Mutational analysis of a nanobody designed against a bacterial oxidoreductase

The target is a Pseudomonadota oxidoreductase probably involved in sulfite reduction.

Target sequence: MDKVIIDGAIVDNLWRRLEGESLENALPEGKIIVPLAYWQANRDTLIARGEVAVWLAPGEEPRDLEDDLQQLPLIAIHFPAFKDGRGYSYARELRTRYGFKGEIRATGDVLRDQLFYLQRCGFNAFEIRSDRSIEDALAGLKDFTVSYQGDVMDPRPIYRRA

Starting nanobody, numbered sequentially along the chain: DVQLVESGGGLVQAGGSLRLSCAASGFTSSSPYEYWGRQAPGKGREWVSGIFLDLGELAYASSVKGRFTISRDNAKNTLYLQMNNLKPEDTALYYCVKFAITEDDDDDSYYVHIYWGQGTQVTVSS

Folding the sequences together gives this model.
Amino acid sequence: MDKVIIDGAIVDNLWRRLEGESLENALPEGKIIVPLAYWQANRDTLIARGEVAVWLAPGEEPRDLEDDLQQLPLIAIHFPAFKDGRGYSYARELRTRYGFKGEIRATGDVLRDQLFYLQRCGFNAFEIRSDRSIEDALAGLKDFTVSYQGDVMDPRPIYRRA
Amino acid sequence: DVQLVESGGGLVQAGGSLRLSCAASGFTSSSPYEYWGRQAPGKGREWVSGIFLDLGELAYASSVKGRFTISRDNAKNTLYLQMNNLKPEDTALYYCVKFAITEDDDDDSYYVHIYWGQGTQVTVSS
């Protein structure tokens, strides 16, 4: 899967996620996403390298990156199952408590019917499962209308309204 | 134990109406978001309509806008979907989904739980 949805558009995925044996070798050139533990162990080197982002595994929380947010262009959050709600909380926390302005990317078991609410919680990038149509997922994200019990419809994510 | 029970499905002729209910029991905390989804045989799940309780907003898939109305009875903790002008393509298993938040005051933890009902079948004949 070489495509990703970012800010409502299908674009090339420029980031390579590294894990396991890939981390035992010299890091490849270009934009990389490393696990949280690897970032913590190699922080100063990775900051000097540049083009590094962090991937949060299930249960890893944004507070462990609180002091590093200025250094990170992207934080990826992994969903181990579509029923797991923790990632929604983490994205909202990044946007509202920590003011993170970079890309927040949803990965893993992310379903079409969840994208709209994920976006409202702070995600702006979505890696769609390889067995699913990314075009269908984008259509679902755009194919919603919002009505208010009241005066105003506002499609912006929650954090951009405050 | 949280339990979501959908009801109100059935067989109806095209152009007819049905009202679906999703009664929640055993829930304990605030819900930021509840929605109806549907799944036709051999197709993926489709988001139909939702209530963003933390924002006071309602939303509808474009395929149902103007025909379906979502509402909630807070006293009964029941989510409704009024479906009018039904079409054969609305045939599906309709299910409700409820998000629930649990906060742990001692460490400021914020836990989101997602509950699904088993669904109620809607069949629209031509």

All structures and binding outcomes here are computed predictions, not laboratory measurements.

The first candidate carries Y35K in CDR1, and predicted binding is improved. The binder's Tyr35 hydrogen-bonds to target Asp113, whereas Lys35 packs against it and forms a salt bridge. Charge pairing plausibly helps, although the pose also shifts and binder Glu57 loses its salt bridges to target Arg120 and Arg161. This candidate becomes the current lead.

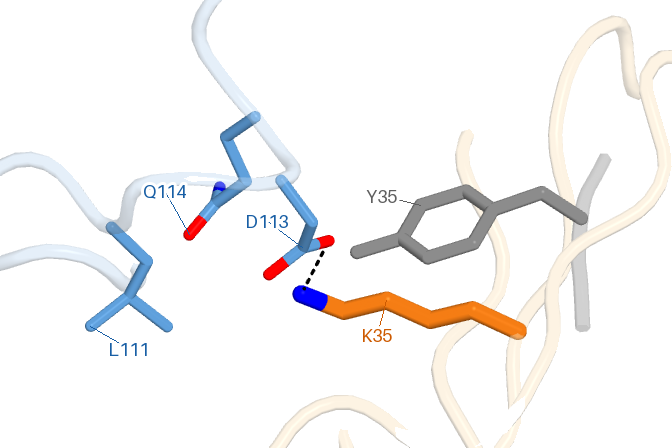
Y35K beside target Leu111, Asp113 and Gln114, with the old side chain in gray, the new one in orange and target residues in blue. These views use one predicted model apiece and draw its polar contacts as dashes; the description keeps to bonds found in a majority of the models.

Combining L55F, F99L, S109I and V112A gives a large predicted loss. In the current lead, Leu55 touches target Arg120 and Asp151, Phe99 and Val112 both lie against target Tyr88, and Ser109 makes little contact. Smaller side chains may loosen the packing around Tyr88, but the candidate has no reliable pose and no single mutation can be blamed.

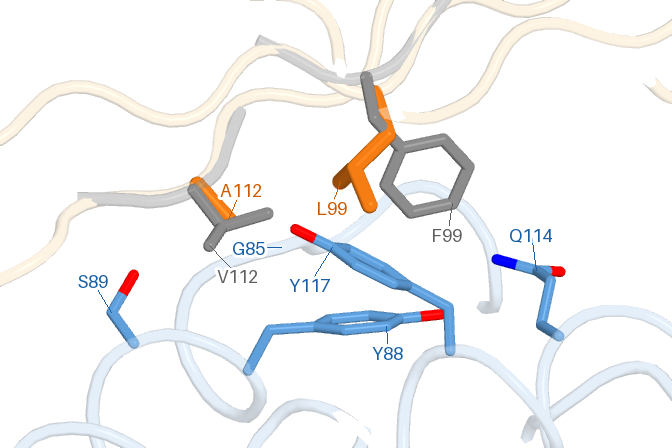
V112A and F99L, overlaid on the earlier pose, near target Tyr88, Ser89 and Tyr117.

P32I, D54W, G56L and A59I together are predicted to weaken binding greatly. They replace a proline resting on target Tyr117, an aspartate paired with target Arg120, a glycine without steady contacts and an alanine against target Asp143 and Phe144. Lost charge pairing or crowding could be responsible, but the binder cannot be placed with confidence.

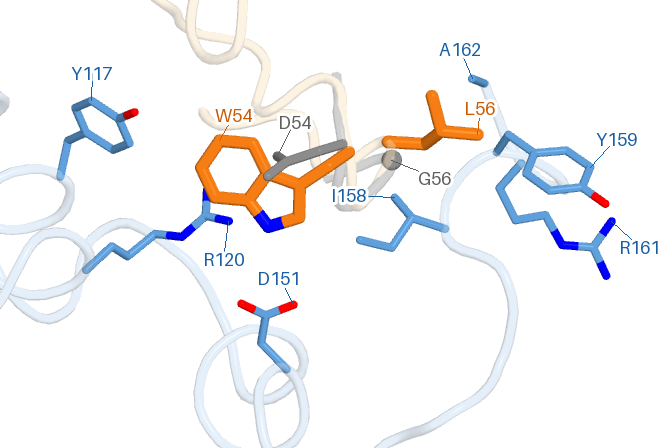
D54W and G56L, overlaid on the earlier pose, near target Arg120, Asp151 and Ile158.

With F52L in CDR2, predicted binding is essentially unchanged. Leucine keeps the phenylalanine's contacts with target Phe116 and Phe144 but not those with Tyr117 and Arg120, while binder Tyr33 settles against Tyr117. A smaller hydrophobic residue appears adequate here, but the mutation is not carried forward.

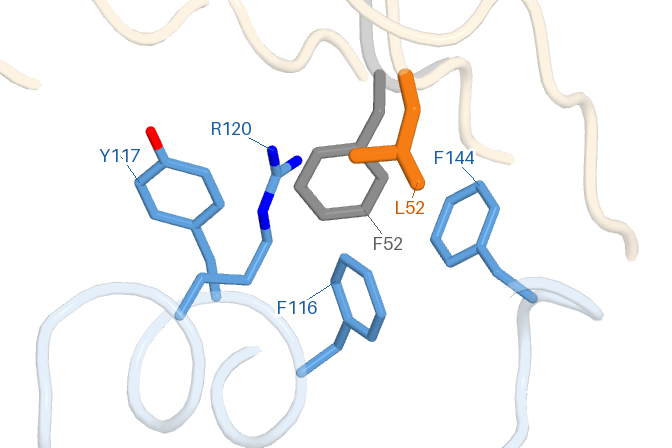
F52L beside target Phe116, Tyr117, Arg120 and Phe144.

Predicted affinity decreases with I114L in CDR3. Isoleucine packs against target Gly85 and Tyr88; leucine retains only Tyr88, the pose shifts, and binder Trp116 leaves target Leu111. Since the two residues are isomers, the position probably depends on shape as well as hydrophobicity.

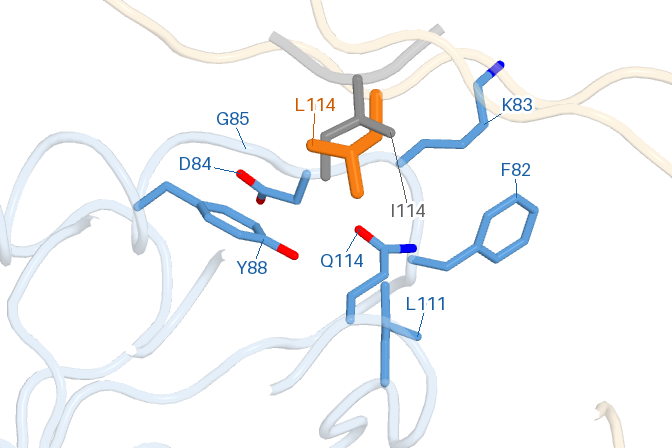
I114L beside target Lys83, Gly85, Tyr88 and Leu111.

Y110L, also in CDR3, is predicted to destabilize the complex severely. The binder's Tyr110 lies against target Arg92, and with leucine no dependable pose emerges. An aromatic ring can engage arginine's flat, charged group in a way leucine cannot, which may explain the loss.

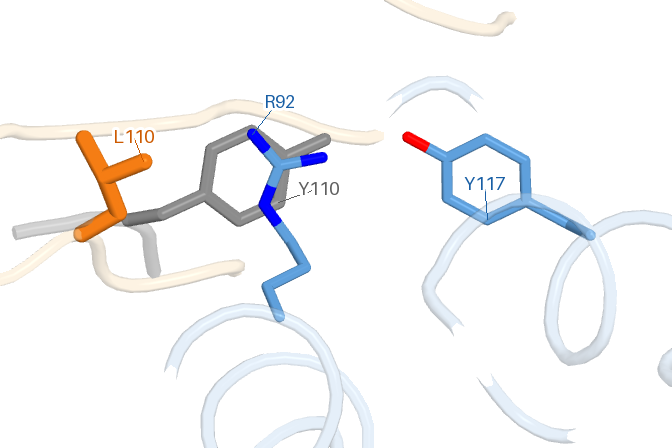
Y110L near target Arg92 and Tyr117.

The candidate with P32G, F52Y, F99M and V112S shows sharply reduced predicted binding. All the replaced residues pack on target Tyr117, Tyr88 or both. Added flexibility and polarity may disrupt that packing, though without a trustworthy pose the individual effects are unknown.

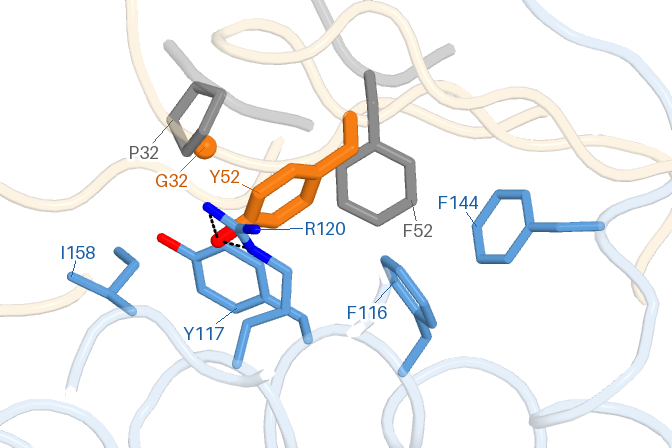
F52Y and P32G near target Phe116, Tyr117 and Arg120.

K35Y, G56N, F99Y and V112A together yield a predicted gain, with a shifted pose. The restored Tyr35 exchanges the salt bridge to target Asp113 for a hydrogen bond, and Asn56 hydrogen-bonds to target Gln149, where glycine had no steady partner. Tyr99 keeps the ring contacts with target Tyr88 and Tyr117 and adds a hydrogen bond to Tyr88. Ala112 gives up valine's contacts with target Tyr88 and Ser89 and only grazes the loop around Lys83. The new hydrogen bonds may contribute, but the gain belongs to the set, which becomes the current lead.

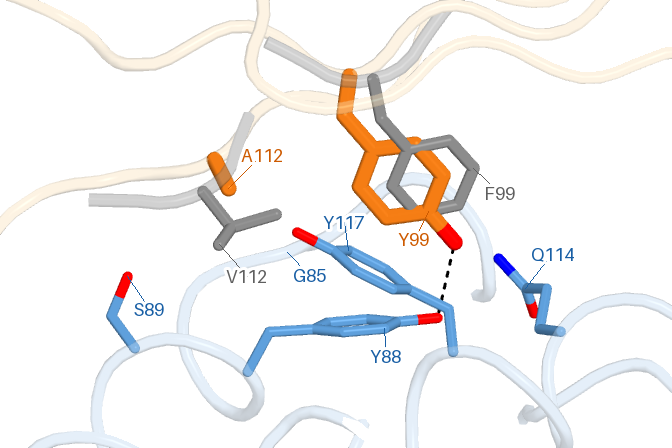
F99Y and V112A beside target Gly85, Tyr88 and Tyr117.

Y99R is predicted to weaken binding. Arginine still lies against target Tyr88 and hydrogen-bonds to Ser89 and Tyr117, but lacks tyrosine's hydrogen bond to Tyr88 and its packing on Tyr117. Binder Asp108 also loses its salt bridge to target Arg97. The new polar contacts apparently do not compensate.

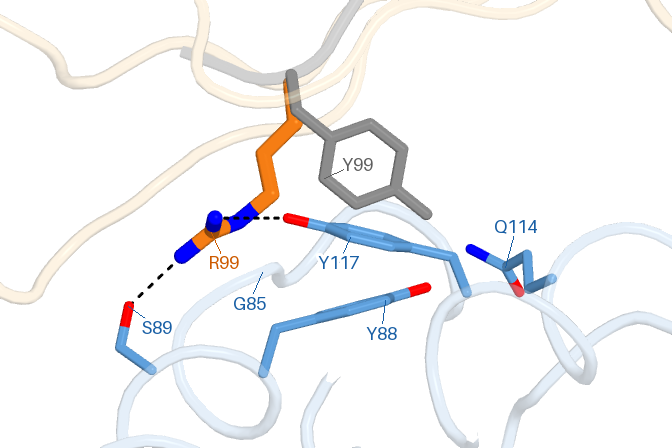
Y99R beside target Tyr88, Ser89 and Tyr117.

With S109W in CDR3, predicted affinity increases substantially. Serine has no steady target contact, whereas tryptophan packs on target Arg92, probably because its broad ring suits a cation–π interaction. Binder Asn56 also gains backbone hydrogen bonding with target Gln149, although binder Glu57 loses a salt bridge to target Arg161. This candidate becomes the current lead.

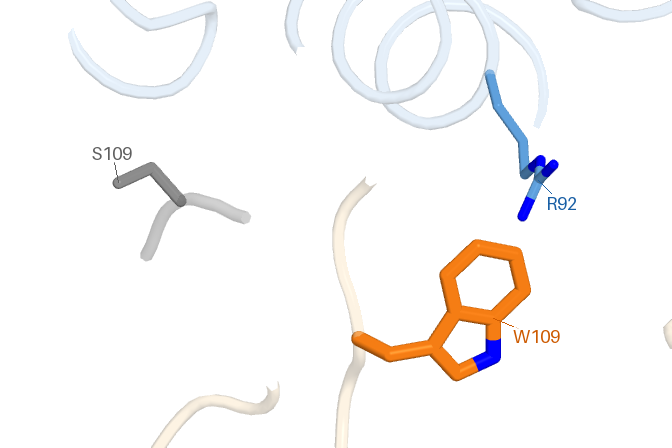
S109W beside target Arg92, with the old binder overlaid on the new pose.

Y33D in CDR1 causes a large predicted loss. Aspartate keeps tyrosine's contact with target Tyr117 and even adds a hydrogen bond, while binder Phe52 loses target Arg120. These changes hardly account for so large an effect; the cost of partly burying a charge is one possibility.

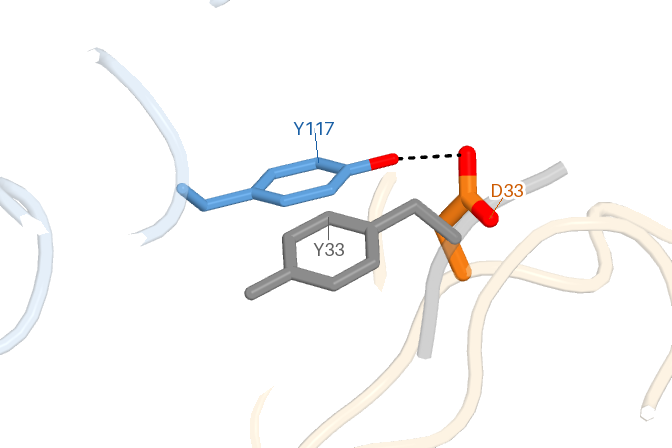
Y33D beside target Tyr117.

Predicted binding is greatly reduced by Y33R, Y99S, Y111I and I114L together. Arg33 stays on target Tyr117 and reaches the backbone of Arg120. However, Ser99 and Ile111 both lose the tyrosines' contacts with target Tyr88 and Tyr117, and Leu114 no longer packs on target Lys83, Asp84 or Gly85. Stripping the aromatic cluster is a likely contributor, alongside a leucine already unfavorable alone.

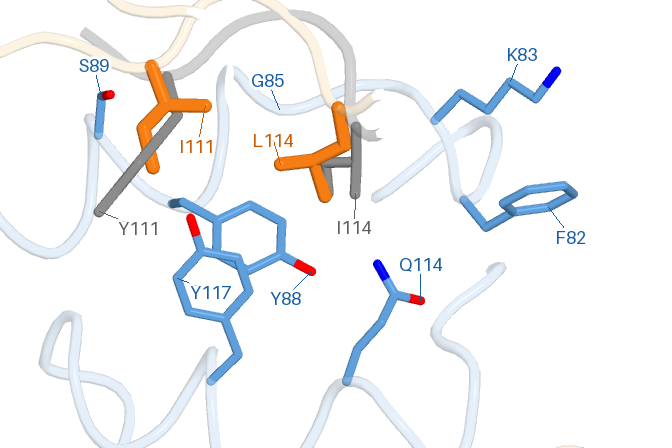
I114L and Y111I beside target Gly85, Tyr88 and Tyr117.

Y33V, E57M, Y99M and H113Q jointly lower predicted affinity by a wide margin. Val33 remains against target Tyr117, but Met57 trades the salt bridge with target Arg120 for packing on Tyr148. Met99 keeps its packing but loses the hydrogen bond to target Tyr88, and Gln113 only brushes target Lys83, on which histidine rested. Hydrophobic contact may be a poor substitute for the lost polar interactions.

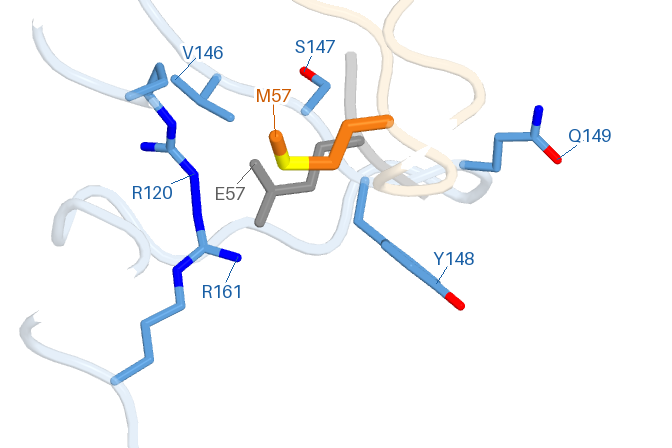
E57M beside target Arg120, Val146 and Tyr148.

The combination of Y33F, F52Y, L58Y and Y111Q is predicted to destabilize the complex markedly. The pose shifts, and although Phe33 stays on target Tyr117, Tyr52 loses target Phe116. Tyr58 preserves backbone pairing with target Ser147 but not leucine's packing on Val152 and Met153. Gln111 gives up the tyrosine's contacts with target Gly85, Tyr88 and Tyr117. Packing thus thins in both CDR2 and CDR3, and either could matter.

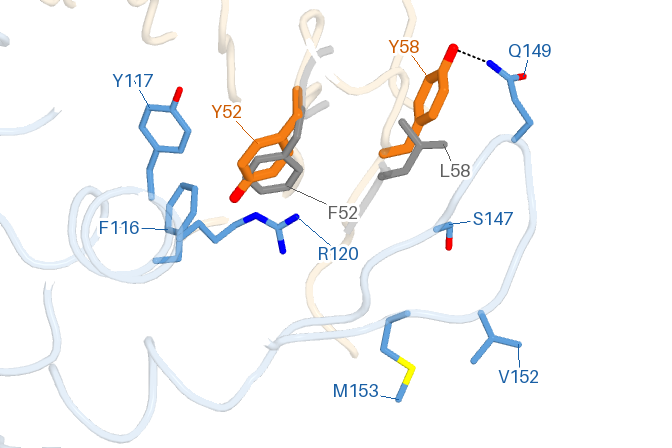
L58Y and F52Y beside target Phe116, Tyr117, Val152 and Met153.

L53Y, E57D, A59L and Y110L produce a steep predicted loss and another shift in pose. Position 53 has no steady target contact before or after. Asp57 loses target Arg120 and Val146, probably because it is shorter than glutamate. Leu59 keeps target Phe116 but not Val146, and Leu110 touches target Arg86 instead of Ser89. Y110L was damaging alone in an earlier lead, so it may contribute here.

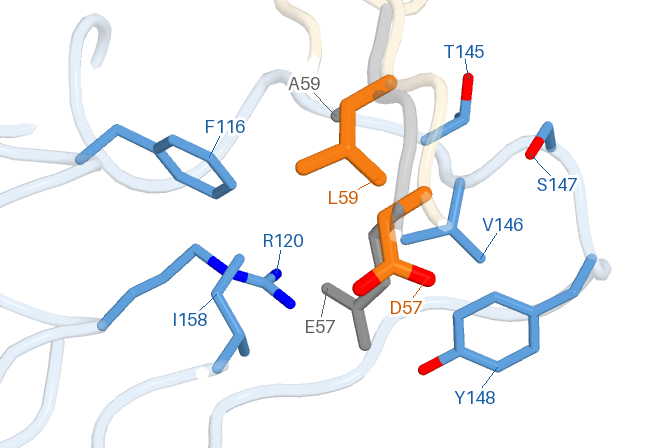
A59L and E57D near target Phe116, Arg120 and Val146.

W109D is predicted to weaken binding considerably. Where tryptophan packs on target Arg92, aspartate makes only marginal contact and forms no salt bridge despite its opposite charge. This supports the inference that the position benefits from a broad ring more than from charge complementarity.

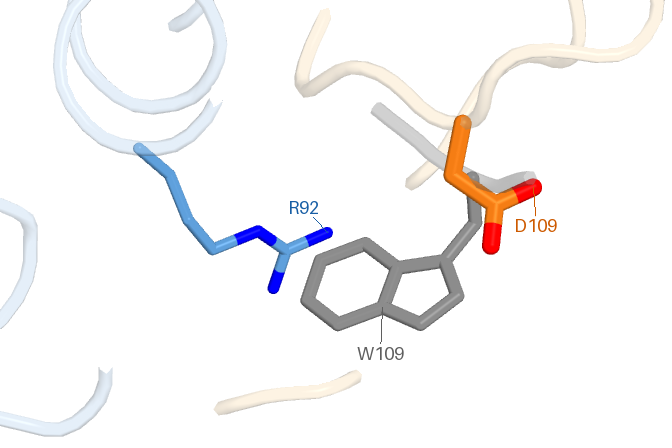
W109D beside target Arg92.

With Y99D, predicted affinity decreases sharply. Aspartate hydrogen-bonds to target Tyr117 but loses all contact with Tyr88 and the packing on Tyr117. A short, charged side chain probably leaves the space between these rings poorly filled.

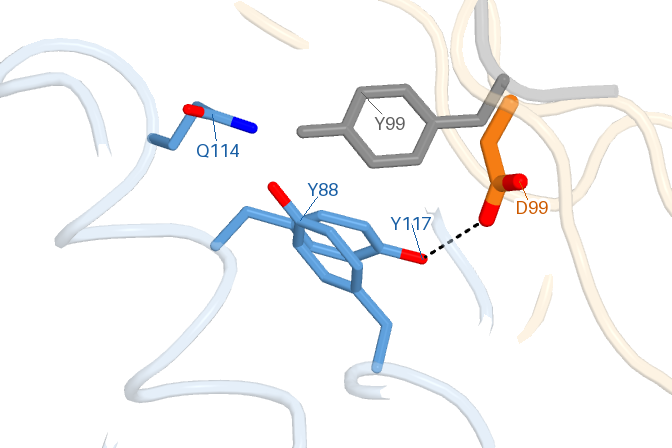
Y99D beside target Tyr88, Gln114 and Tyr117.

N56T, L58G, Y99W and Y110H together greatly reduce predicted binding, and the pose shifts. Thr56 and Gly58 have no steady contacts, so backbone pairing with target Gln149 and Ser147 disappears, along with leucine's packing on Val152 and Met153. Trp99 stays against target Tyr88 and Tyr117 without the hydrogen bond, and His110 remains on target Ser89. Detachment of this part of CDR2 is a plausible cause, though no mutation is isolated.

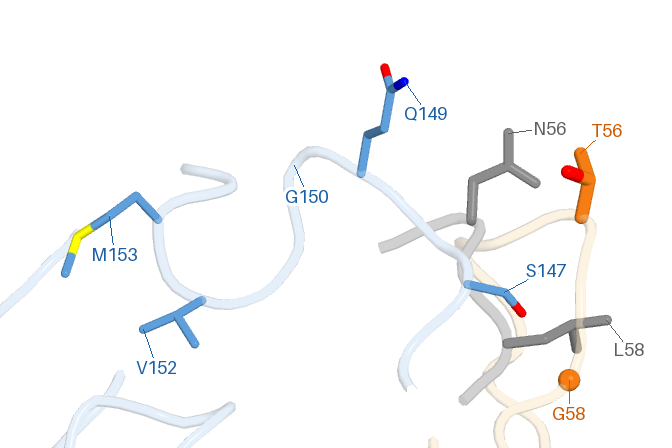
L58G and N56T near target Ser147, Gln149, Val152 and Met153.

The best design overall is the S109W candidate, which also carries G56N, F99Y and V112A, with position 35 back at tyrosine. Its interface is modelled with confidence, and its predicted binding is greatly improved over the start.

Final sequence: DVQLVESGGGLVQAGGSLRLSCAASGFTSSSPYEYWGRQAPGKGREWVSGIFLDLNELAYASSVKGRFTISRDNAKNTLYLQMNNLKPEDTALYYCVKYAITEDDDDDWYYAHIYWGQGTQVTVSS

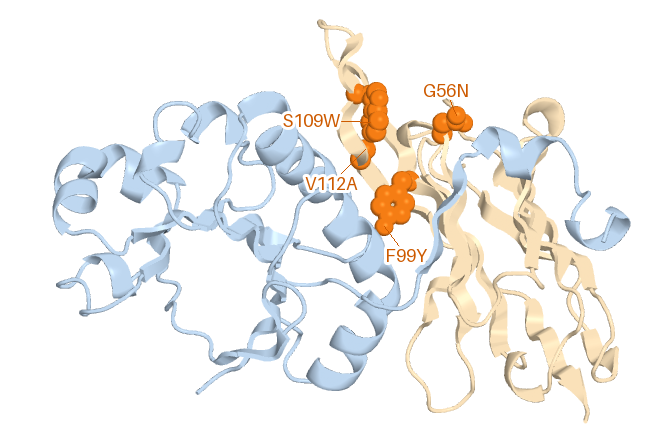
The final complex, with the target in pale blue, the binder in pale orange and side chains that differ from the start as orange spheres.

For this target, the predictions favor aromatic side chains at binder positions 33, 99 and 111 around target Tyr117 and Tyr88, with Tyr99 also hydrogen-bonding to Tyr88. They favor tryptophan at 109 against target Arg92, tyrosine over leucine at 110, and isoleucine over leucine at 114 beside target Gly85. Target Asp113 accommodates a hydrogen-bond donor at binder position 35, either tyrosine or lysine, and position 52 tolerates phenylalanine or leucine against target Phe116.

The favored designs also pair the backbone of binder residues 56 to 62 with the target segment from Asp143 to Gln149. Here the best design has Leu58 on target Val152 and Met153, a small Ala59, and Glu57 reaching target Arg120, although these preferences rest on combined mutations. The predictions disfavor aspartate at 33, 99 or 109, arginine at 99 and, more generally, giving up close ring packing for an extra polar contact.